# Side-chain swaps in a minibinder against a NifB/NifX family protein

The target is a NifB/NifX family molybdenum-iron cluster-binding protein from Methanofollis.

Target sequence: MSLIVCITADGPDSGAQVQPRFGRAPYFVFADTEKGTFEAVKNPFADAQGGVGPRAVQTVLDHGATALVTGQVGGNAASAIQASGIRACAFKGQGTVSAALAAFLAGELPSLL

Starting binder sequence: DLEAFKRAVENMSPEEKERAMELMMRILRRLRRRLERRGRRDAVREVDEALRIMERLQDRVRNREGAKRALYAIYFVFLIELRKILR

A model of the two together, with the target as the first chain:
């Protein structure tokens, strides 16, 4: 079974900075950790008036991710993540998508929830 | 393919893990020199980021502190960089 990890980011590539705010991140980067590939999806709800957290969780699920790397989530997003079974991990500080993915694979990121 | 690498790592000794890591870093350093000579500044910056990530993890491989997972992460970063550079 392939493990797909979603990383919230300011841009579409592996050199982009991690965006710590989950629901309004401009991009969701989906890394396939079996193939060693990734795909970026622009967040369609980044500028929405409300409900961004649960909508972002649905986007993550729709792309097959079972793990999420981000800095923080709001309460409604947290509830949706817990209901979905997504493993959410915290990336603190500044760093690239590549650095966050490496830290996730190396087992260095704490649980976010 | 990362999954095939994960299976190979299960059978590696600690010394083999270190050698695999050192080989990947050596390949990237050699590639960095070639890119620098050709004026590929954006590619050099990308390789430097990959090397920085690997250098942060190398002590875990050498000290046998979650060496398997550290090596997985190192290999993933290595693959991403090779694919970006080789087009």
């Amino acid at each position: 079974m392939s493990l797909i990890v979603c990383i919230t980011a300011d841009g579409p590539d592996s050199g982009a900075q991690v965006q710590p705010r989950f629901g309004r991140a401009p991009y969701f980067v989906f890394a396939d950790t079996e193939k060693g590939t990734f795909e970026a999806v622009k967040n369609p709800f980044a500028d929405a008036q409300g409900g961004v957290g649960p909508r972002a969780v649905q986007t993550v699920l729709d792309h097959g991710a079972t793990a999420l790397v981000t800095g923080q989530v709001g309460g409604n997003a947290a509830s949706a993540i817990q209901a979905s079974g997504i493993r959410a991990c915290a990336f603190k500080g500044q760093g690239t998508v590549s650095a966050a993915l490496a830290a996730f694979l190396a087992g260095e990121l704490p649980s976010l929830l | 393919d990362l999954e095939a690498f994960k299976r190979a790592v299960e059978n590696m000794s600690p010394e083999e893990k270190e050698r695999a890591m050192e080989l990947m870093m050596r390949i990237l350093r050699r590639l960095r020199r070639r890119l620098e000579r050709r004026g590929r500044r954006d590619a050099v910056r990308e390789v430097d980021e990959a090397l920085r990530i690997m250098e942060r993890l190398q002590d875990r491989v050498r000290n046998r502190e979650g060496a398997k997972r550290a090596l997985y992460a190192i290999y993933f970063v290595f693959l991403i960089e090779l694919r970006k550079i080789l087009r």

Every structure and every effect on binding described here comes from computation, not experiment.

1. Swapping the binder's Ala73 to Leu sends predicted binding sharply downward. Ala73, on helix 4, rests against Ala102 and Ala106 of a target helix, and with leucine the model no longer places the binder with confidence. That leaves no new contacts to inspect, but alanines meeting this closely probably leave no room for a larger side chain. The starting design remains the current lead.

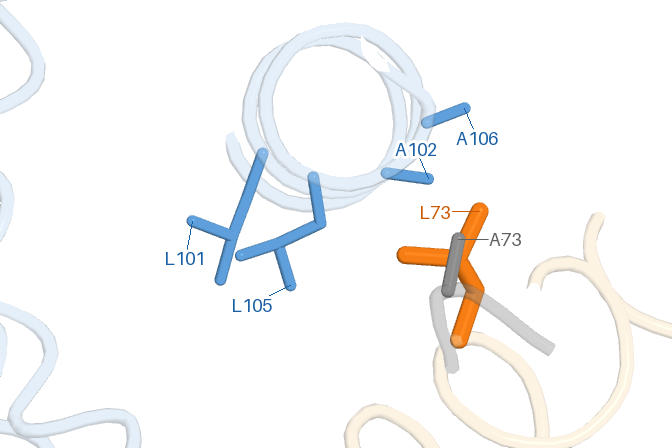
Ala73 to Leu near target Leu101, Ala102, Leu105 and Ala106, with the old side chain in gray, the new one in orange and the target's residues in blue. Only one of the repeated predictions is pictured each time, with dashes for its possible hydrogen bonds; the discussion ignores those that don't recur across predictions.

2. For Glu3 to Arg, in the binder's helix 1, predicted binding is higher. The glutamate shares a backbone hydrogen bond with the target's loop residue Glu34, but also puts two negative charges close together. Arginine gives up that hydrogen bond, still lies against Glu34 and forms a salt bridge with it. Turning repulsion into attraction is the likely benefit, and this variant becomes the current lead.

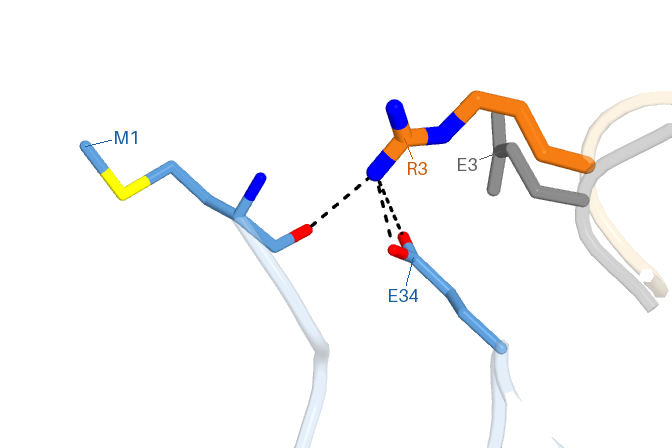
Glu3 to Arg, shown with target Met1 and Glu34.

3. The Ile53 to Leu variant is predicted to bind far less strongly than the current lead. On the binder's helix 3, isoleucine covers target Ser98 and Ala99, whereas leucine reaches only Ala99. Binder Glu49 also stops packing against target Thr96, as does binder Arg60 against target Glu108. The two isomers are equally large, so shape seems to matter: branching close to the backbone may help seat the whole helix. Ile53 stays.

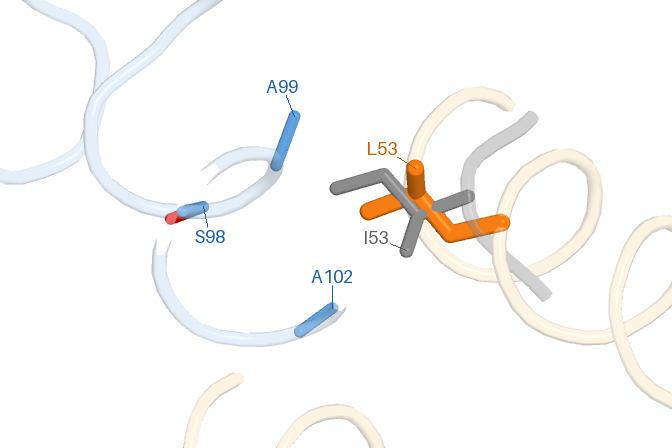
Ile53 to Leu, shown with target Ser98, Ala99 and Ala102.

4. Swapping Ser13 to Thr together with Asn63 to Arg leaves predicted binding about where it was. Position 13 is in a binder loop and position 63 in helix 3, and neither makes lasting contact with the target before or after. The extra methyl group and positive charge apparently have nothing to engage, and neither swap is kept.

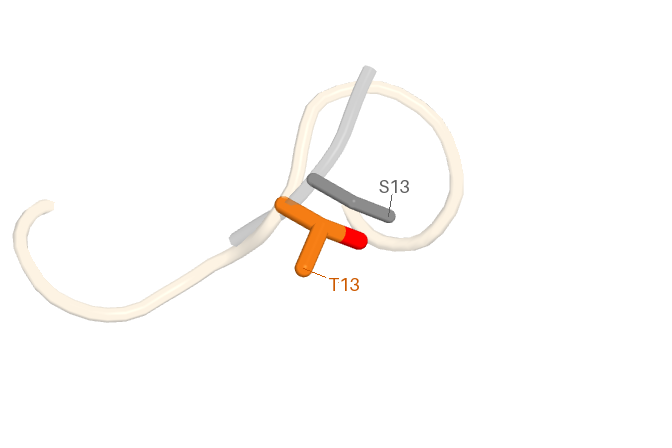
Ser13 to Thr, with no target residue close enough to be drawn.

5. For Leu79 to Lys, in the binder's helix 4, computed binding is higher. The leucine only grazes target Lys35, and the lysine has no persistent partner at all. The gains appear nearby: binder Tyr72 now hydrogen-bonds to the backbone of target Thr33 and leans on target Leu105, while binder Ile80 meets target Gly36. Lysine may suit this peripheral position and let the helix settle differently, though the contacts don't show how. This variant is the new current lead.

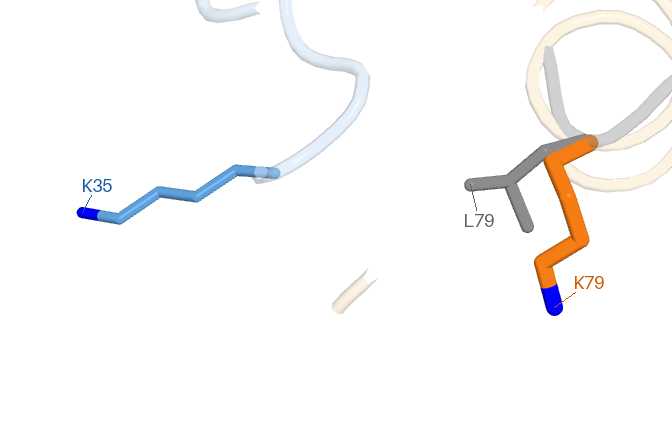
Leu79 to Lys, shown with target Lys35.

6. The Leu2 to Ile variant is expected to bind less strongly than the current lead. Both side chains, at the start of binder helix 1, touch target Glu34, but only with leucine do the two backbones share a hydrogen bond. The contacts just gained by binder Tyr72 and Ile80 disappear too. Isoleucine's early branch may crowd the backbone and shift the binder against this target loop, so Leu2 is retained.

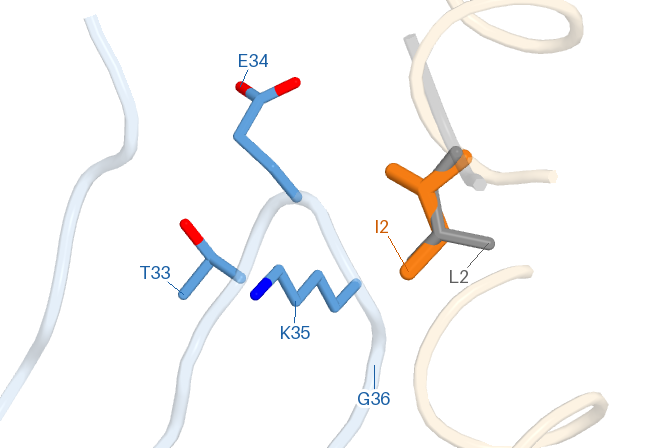
Leu2 to Ile, shown with target Thr33, Glu34, Lys35 and Gly36.

7. Swapping Arg83 to Gln moves predicted binding downward. From late in binder helix 4, the arginine hydrogen-bonds to the backbone of target Lys35 and Gly36. Glutamine merely brushes them, and the bond from binder Tyr72 to target Thr33 is lost as well. Glutamine can donate hydrogen bonds, but it probably lacks the reach and charge that suit arginine to backbone carbonyls. The current lead stands.

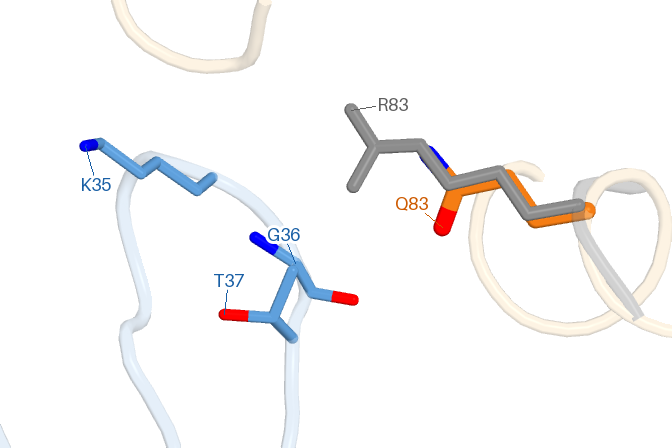
Arg83 to Gln, shown with target Lys35, Gly36 and Thr37.

8. For Tyr72 to Gln, modelled binding is lower. This tyrosine on binder helix 4 does two jobs, hydrogen-bonding to the backbone of target Thr33 and packing against target Leu105. Glutamine does neither, and binder Ile80 slips off target Gly36. A rigid ring tipped with a hydroxyl seems well matched to this partly polar, partly hydrophobic spot, and the tyrosine stays.

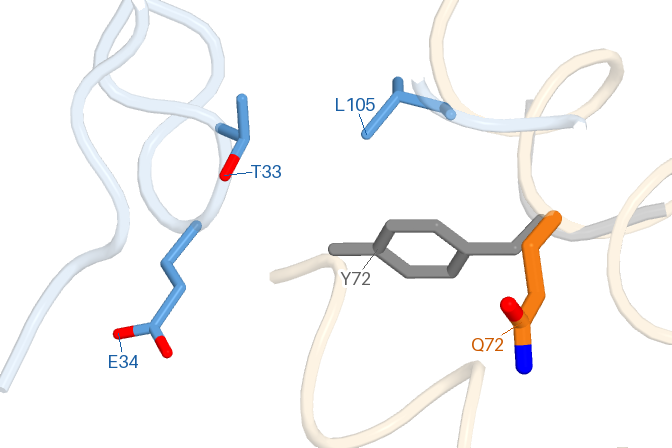
Tyr72 to Gln, shown with target Thr33, Glu34 and Leu105.

9. The variant combining Tyr72 to Lys with Lys84 to Ile is predicted to bind far less strongly than the current lead. Both sit on binder helix 4. Lys72, like glutamine before it, abandons target Thr33 and Leu105, and Ile84 cannot make the lysine's hydrogen bond to target Ser14. Binder Lys6 picks up the target's Thr33 backbone, but binder Arg69 lets go of the backbone of target Phe104. Each swap removes a polar anchor, so the drop cannot be assigned to either alone, and both are discarded.

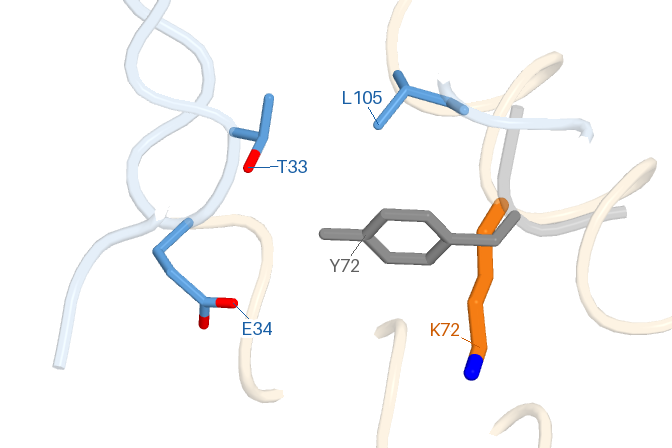
Tyr72 to Lys, shown with target Thr33, Glu34 and Leu105.

10. With Leu57 to Phe, in binder helix 3, predicted binding goes down. The leucine only skims target Ala102, Ala106 and Glu108, while the ring presses against all three, and binder Leu2 gains target Thr33 and Leu105. However, binder Arg60 loses its packing with target Ala106 and Glu108, and binder Glu49 its packing with target Thr96. Binder Asp1 also comes close to the like-charged target Glu34. The ring appears to win its contacts by displacing its neighbours, and it is not kept.

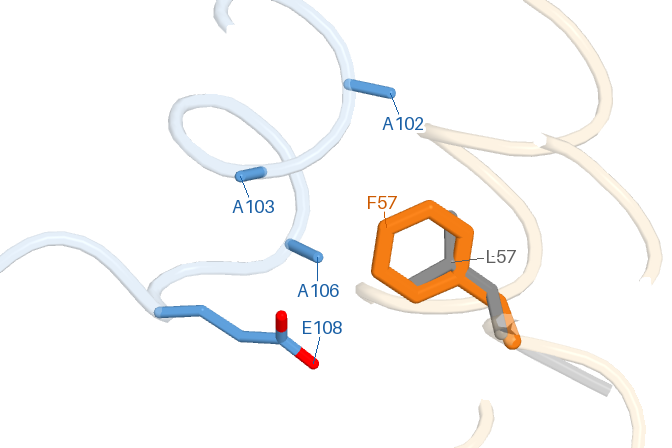
Leu57 to Phe, shown with target Ala102, Ala103, Ala106 and Glu108.

11. For Ala73 to Tyr, predicted binding is much lower. In the current lead, this binder alanine nestles among target Ala102, Leu105 and Ala106. With tyrosine, no reliable arrangement of the two proteins emerges. An aromatic ring presumably holds the helices apart, as leucine seems to, and Ala73 stays.

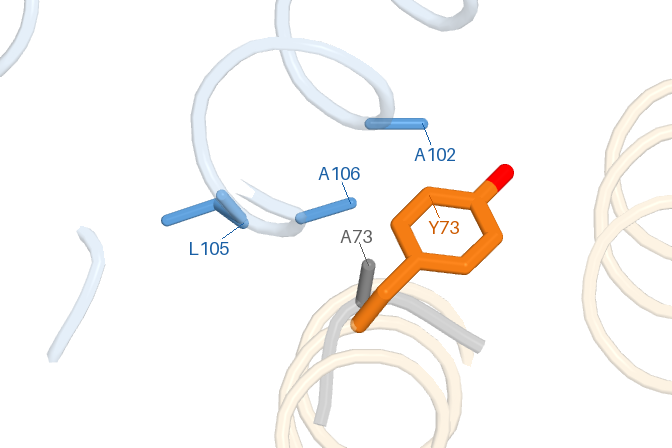
Ala73 to Tyr, shown with target Ala102, Leu105 and Ala106.

12. The Arg56 to Glu variant is computed to bind far less strongly than the current lead. The arginine, on binder helix 3, forms a salt bridge with target Glu108, whereas the glutamate finds no partner and would repel that residue. Binder Leu2 gains target Thr33, but Arg69, Tyr72 and Ile80 on binder helix 4 each lose a contact. Reversing this charge apparently unsettles much of the interface, so the arginine is retained.

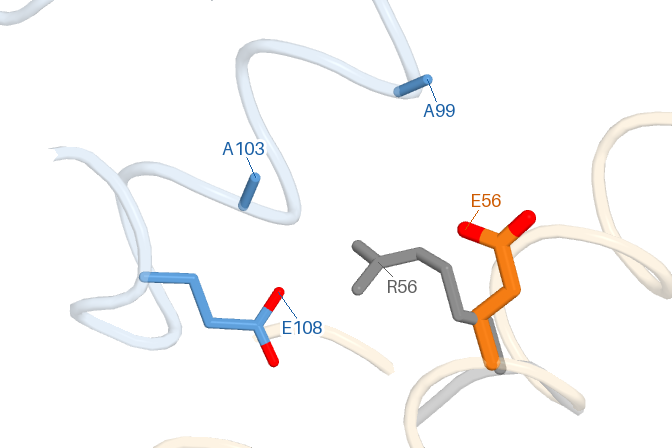
Arg56 to Glu, shown with target Ala99, Ala103 and Glu108.

13. Swapping the binder's Arg3 to Lys shifts predicted binding downward. Lysine still lies against target Glu34, but the salt bridge is gone, as is the backbone hydrogen bond between binder Leu2 and that glutamate. Positive charge alone seems insufficient here, perhaps because arginine's longer side chain and broad guanidinium group meet the carboxylate more easily. Arg3 stays.

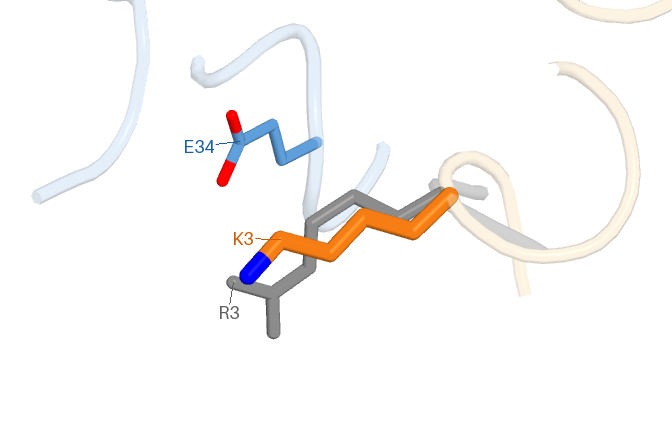
Arg3 to Lys, shown with target Glu34.

14. For Ala73 to Leu, now made in the current lead, predicted binding is much lower. The binder alanine's snug fit against target Ala102, Leu105 and Ala106 again gives way to a complex that cannot be modelled with confidence. The swaps adopted at binder positions 3 and 79 appear to have made no extra room, and the leucine is dropped.

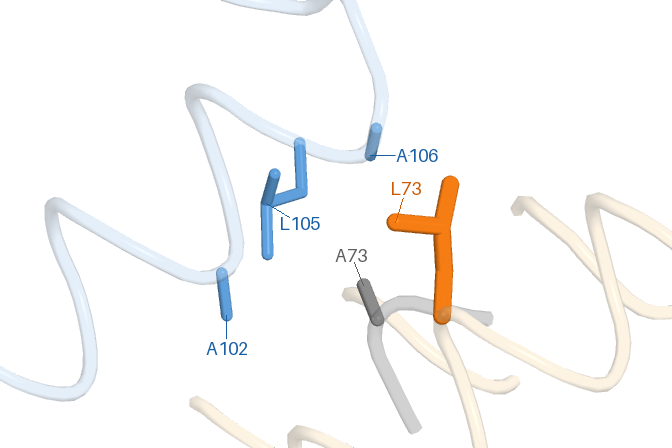
Ala73 to Leu, shown with target Ala102, Leu105 and Ala106.

15. The variant pairing Leu23 to Glu with Ile80 to Thr is predicted to bind more strongly than the current lead. Position 23, in binder helix 2, stays clear of the target either way. On helix 4, Thr80 sits against target Gly36 and Phe38 just as the isoleucine does. The contacts therefore don't explain the gain. Both swaps make the binder more polar, but neither is tested alone, and they are carried forward together.

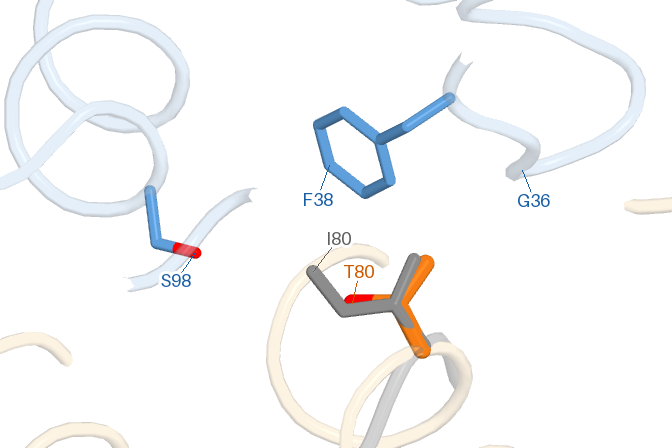
Ile80 to Thr, shown with target Gly36, Phe38 and Ser98.

16. Swapping Asp1 to Met, at the binder's N-terminus, leaves predicted binding essentially unchanged. The aspartate hardly reaches target Glu34 and Lys35, while methionine hydrogen-bonds to Glu34 through its backbone and lies against target Glu34 and Gly36. Binder Leu2 rearranges, trading its packing with Glu34 for target Thr33 and Leu105, and binder Tyr72 loses its bond to Thr33. Gains and losses seem to cancel, and the current lead is unchanged.

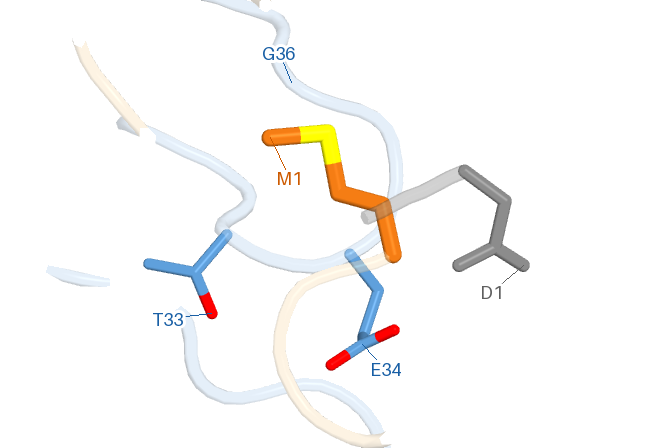
Asp1 to Met, shown with target Thr33, Glu34 and Gly36.

17. For Val61 to Phe combined with Arg69 to Asp, predicted binding is much lower. Position 61, in binder helix 3, engages the target with neither side chain. Arg69, on helix 4, hydrogen-bonds to the backbone of target Phe104 and Leu105 near a helix end, where carbonyls welcome a positive donor. Aspartate removes the like-charge pairing with target Arg87 and makes a backbone bond to target Ala106, but forfeits both original bonds. Binder Leu2, Arg3 and Glu49 lose contacts too. Losing the arginine is a plausible cause, though Phe61 could also disturb the binder's fold. Neither swap is kept.

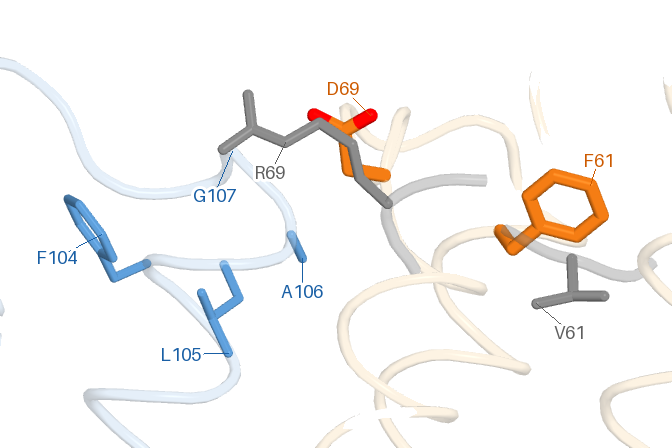
Arg69 to Asp and Val61 to Phe, shown with target Phe104, Leu105, Ala106 and Gly107.

The best design is variant 15, which carries Glu3 to Arg, Leu23 to Glu, Leu79 to Lys and Ile80 to Thr. It is predicted to bind far better than the starting design, and its interface is modelled with confidence.

Final binder sequence: DLRAFKRAVENMSPEEKERAMEEMMRILRRLRRRLERRGRRDAVREVDEALRIMERLQDRVRNREGAKRALYAIYFVFKTELRKILR

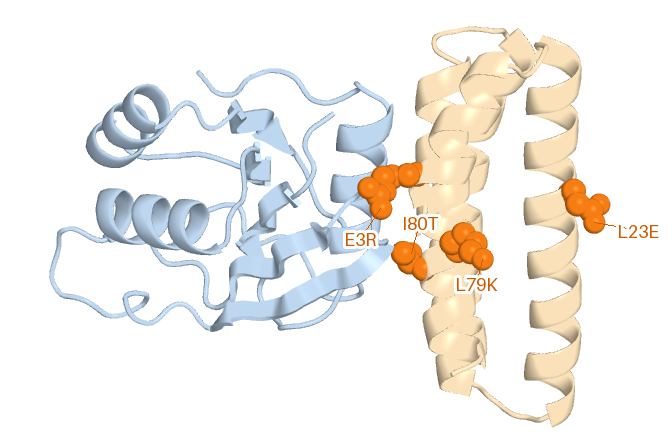
The whole final complex, with the target in pale blue, the binder in pale orange and the side chains that differ from the start as orange spheres.

The predictions favor a close fit against the target helix running from Ser98 to Ala106. On the binder, that means a small alanine at 73, isoleucine at 53 and leucine rather than phenylalanine at 57. Binder Phe76, never varied, spans target Thr33, Gly36, Phe38, Leu101 and Leu105, with Thr80 beside it, while the likewise untested Glu49 hydrogen-bonds to target Thr96.

Around that core, they favor binder arginines: 56 and 60 paired with target Glu108, 69 and 83 donating to the target backbone, and 3 beside target Glu34, although the final model shows packing there without the salt bridge. Binder Tyr72 links target Thr33 and Leu105, and Leu2 holds the Glu34 backbone. At the binder's periphery, lysine at 79 and the pair Glu23 and Thr80 fare better than the hydrophobic originals.

The predictions argue against bulk at binder position 73, acidic residues facing the target's glutamates, and new contacts that displace existing ones. Even conservative swaps between leucine and isoleucine, or from arginine to lysine, can cost predicted binding on this surface.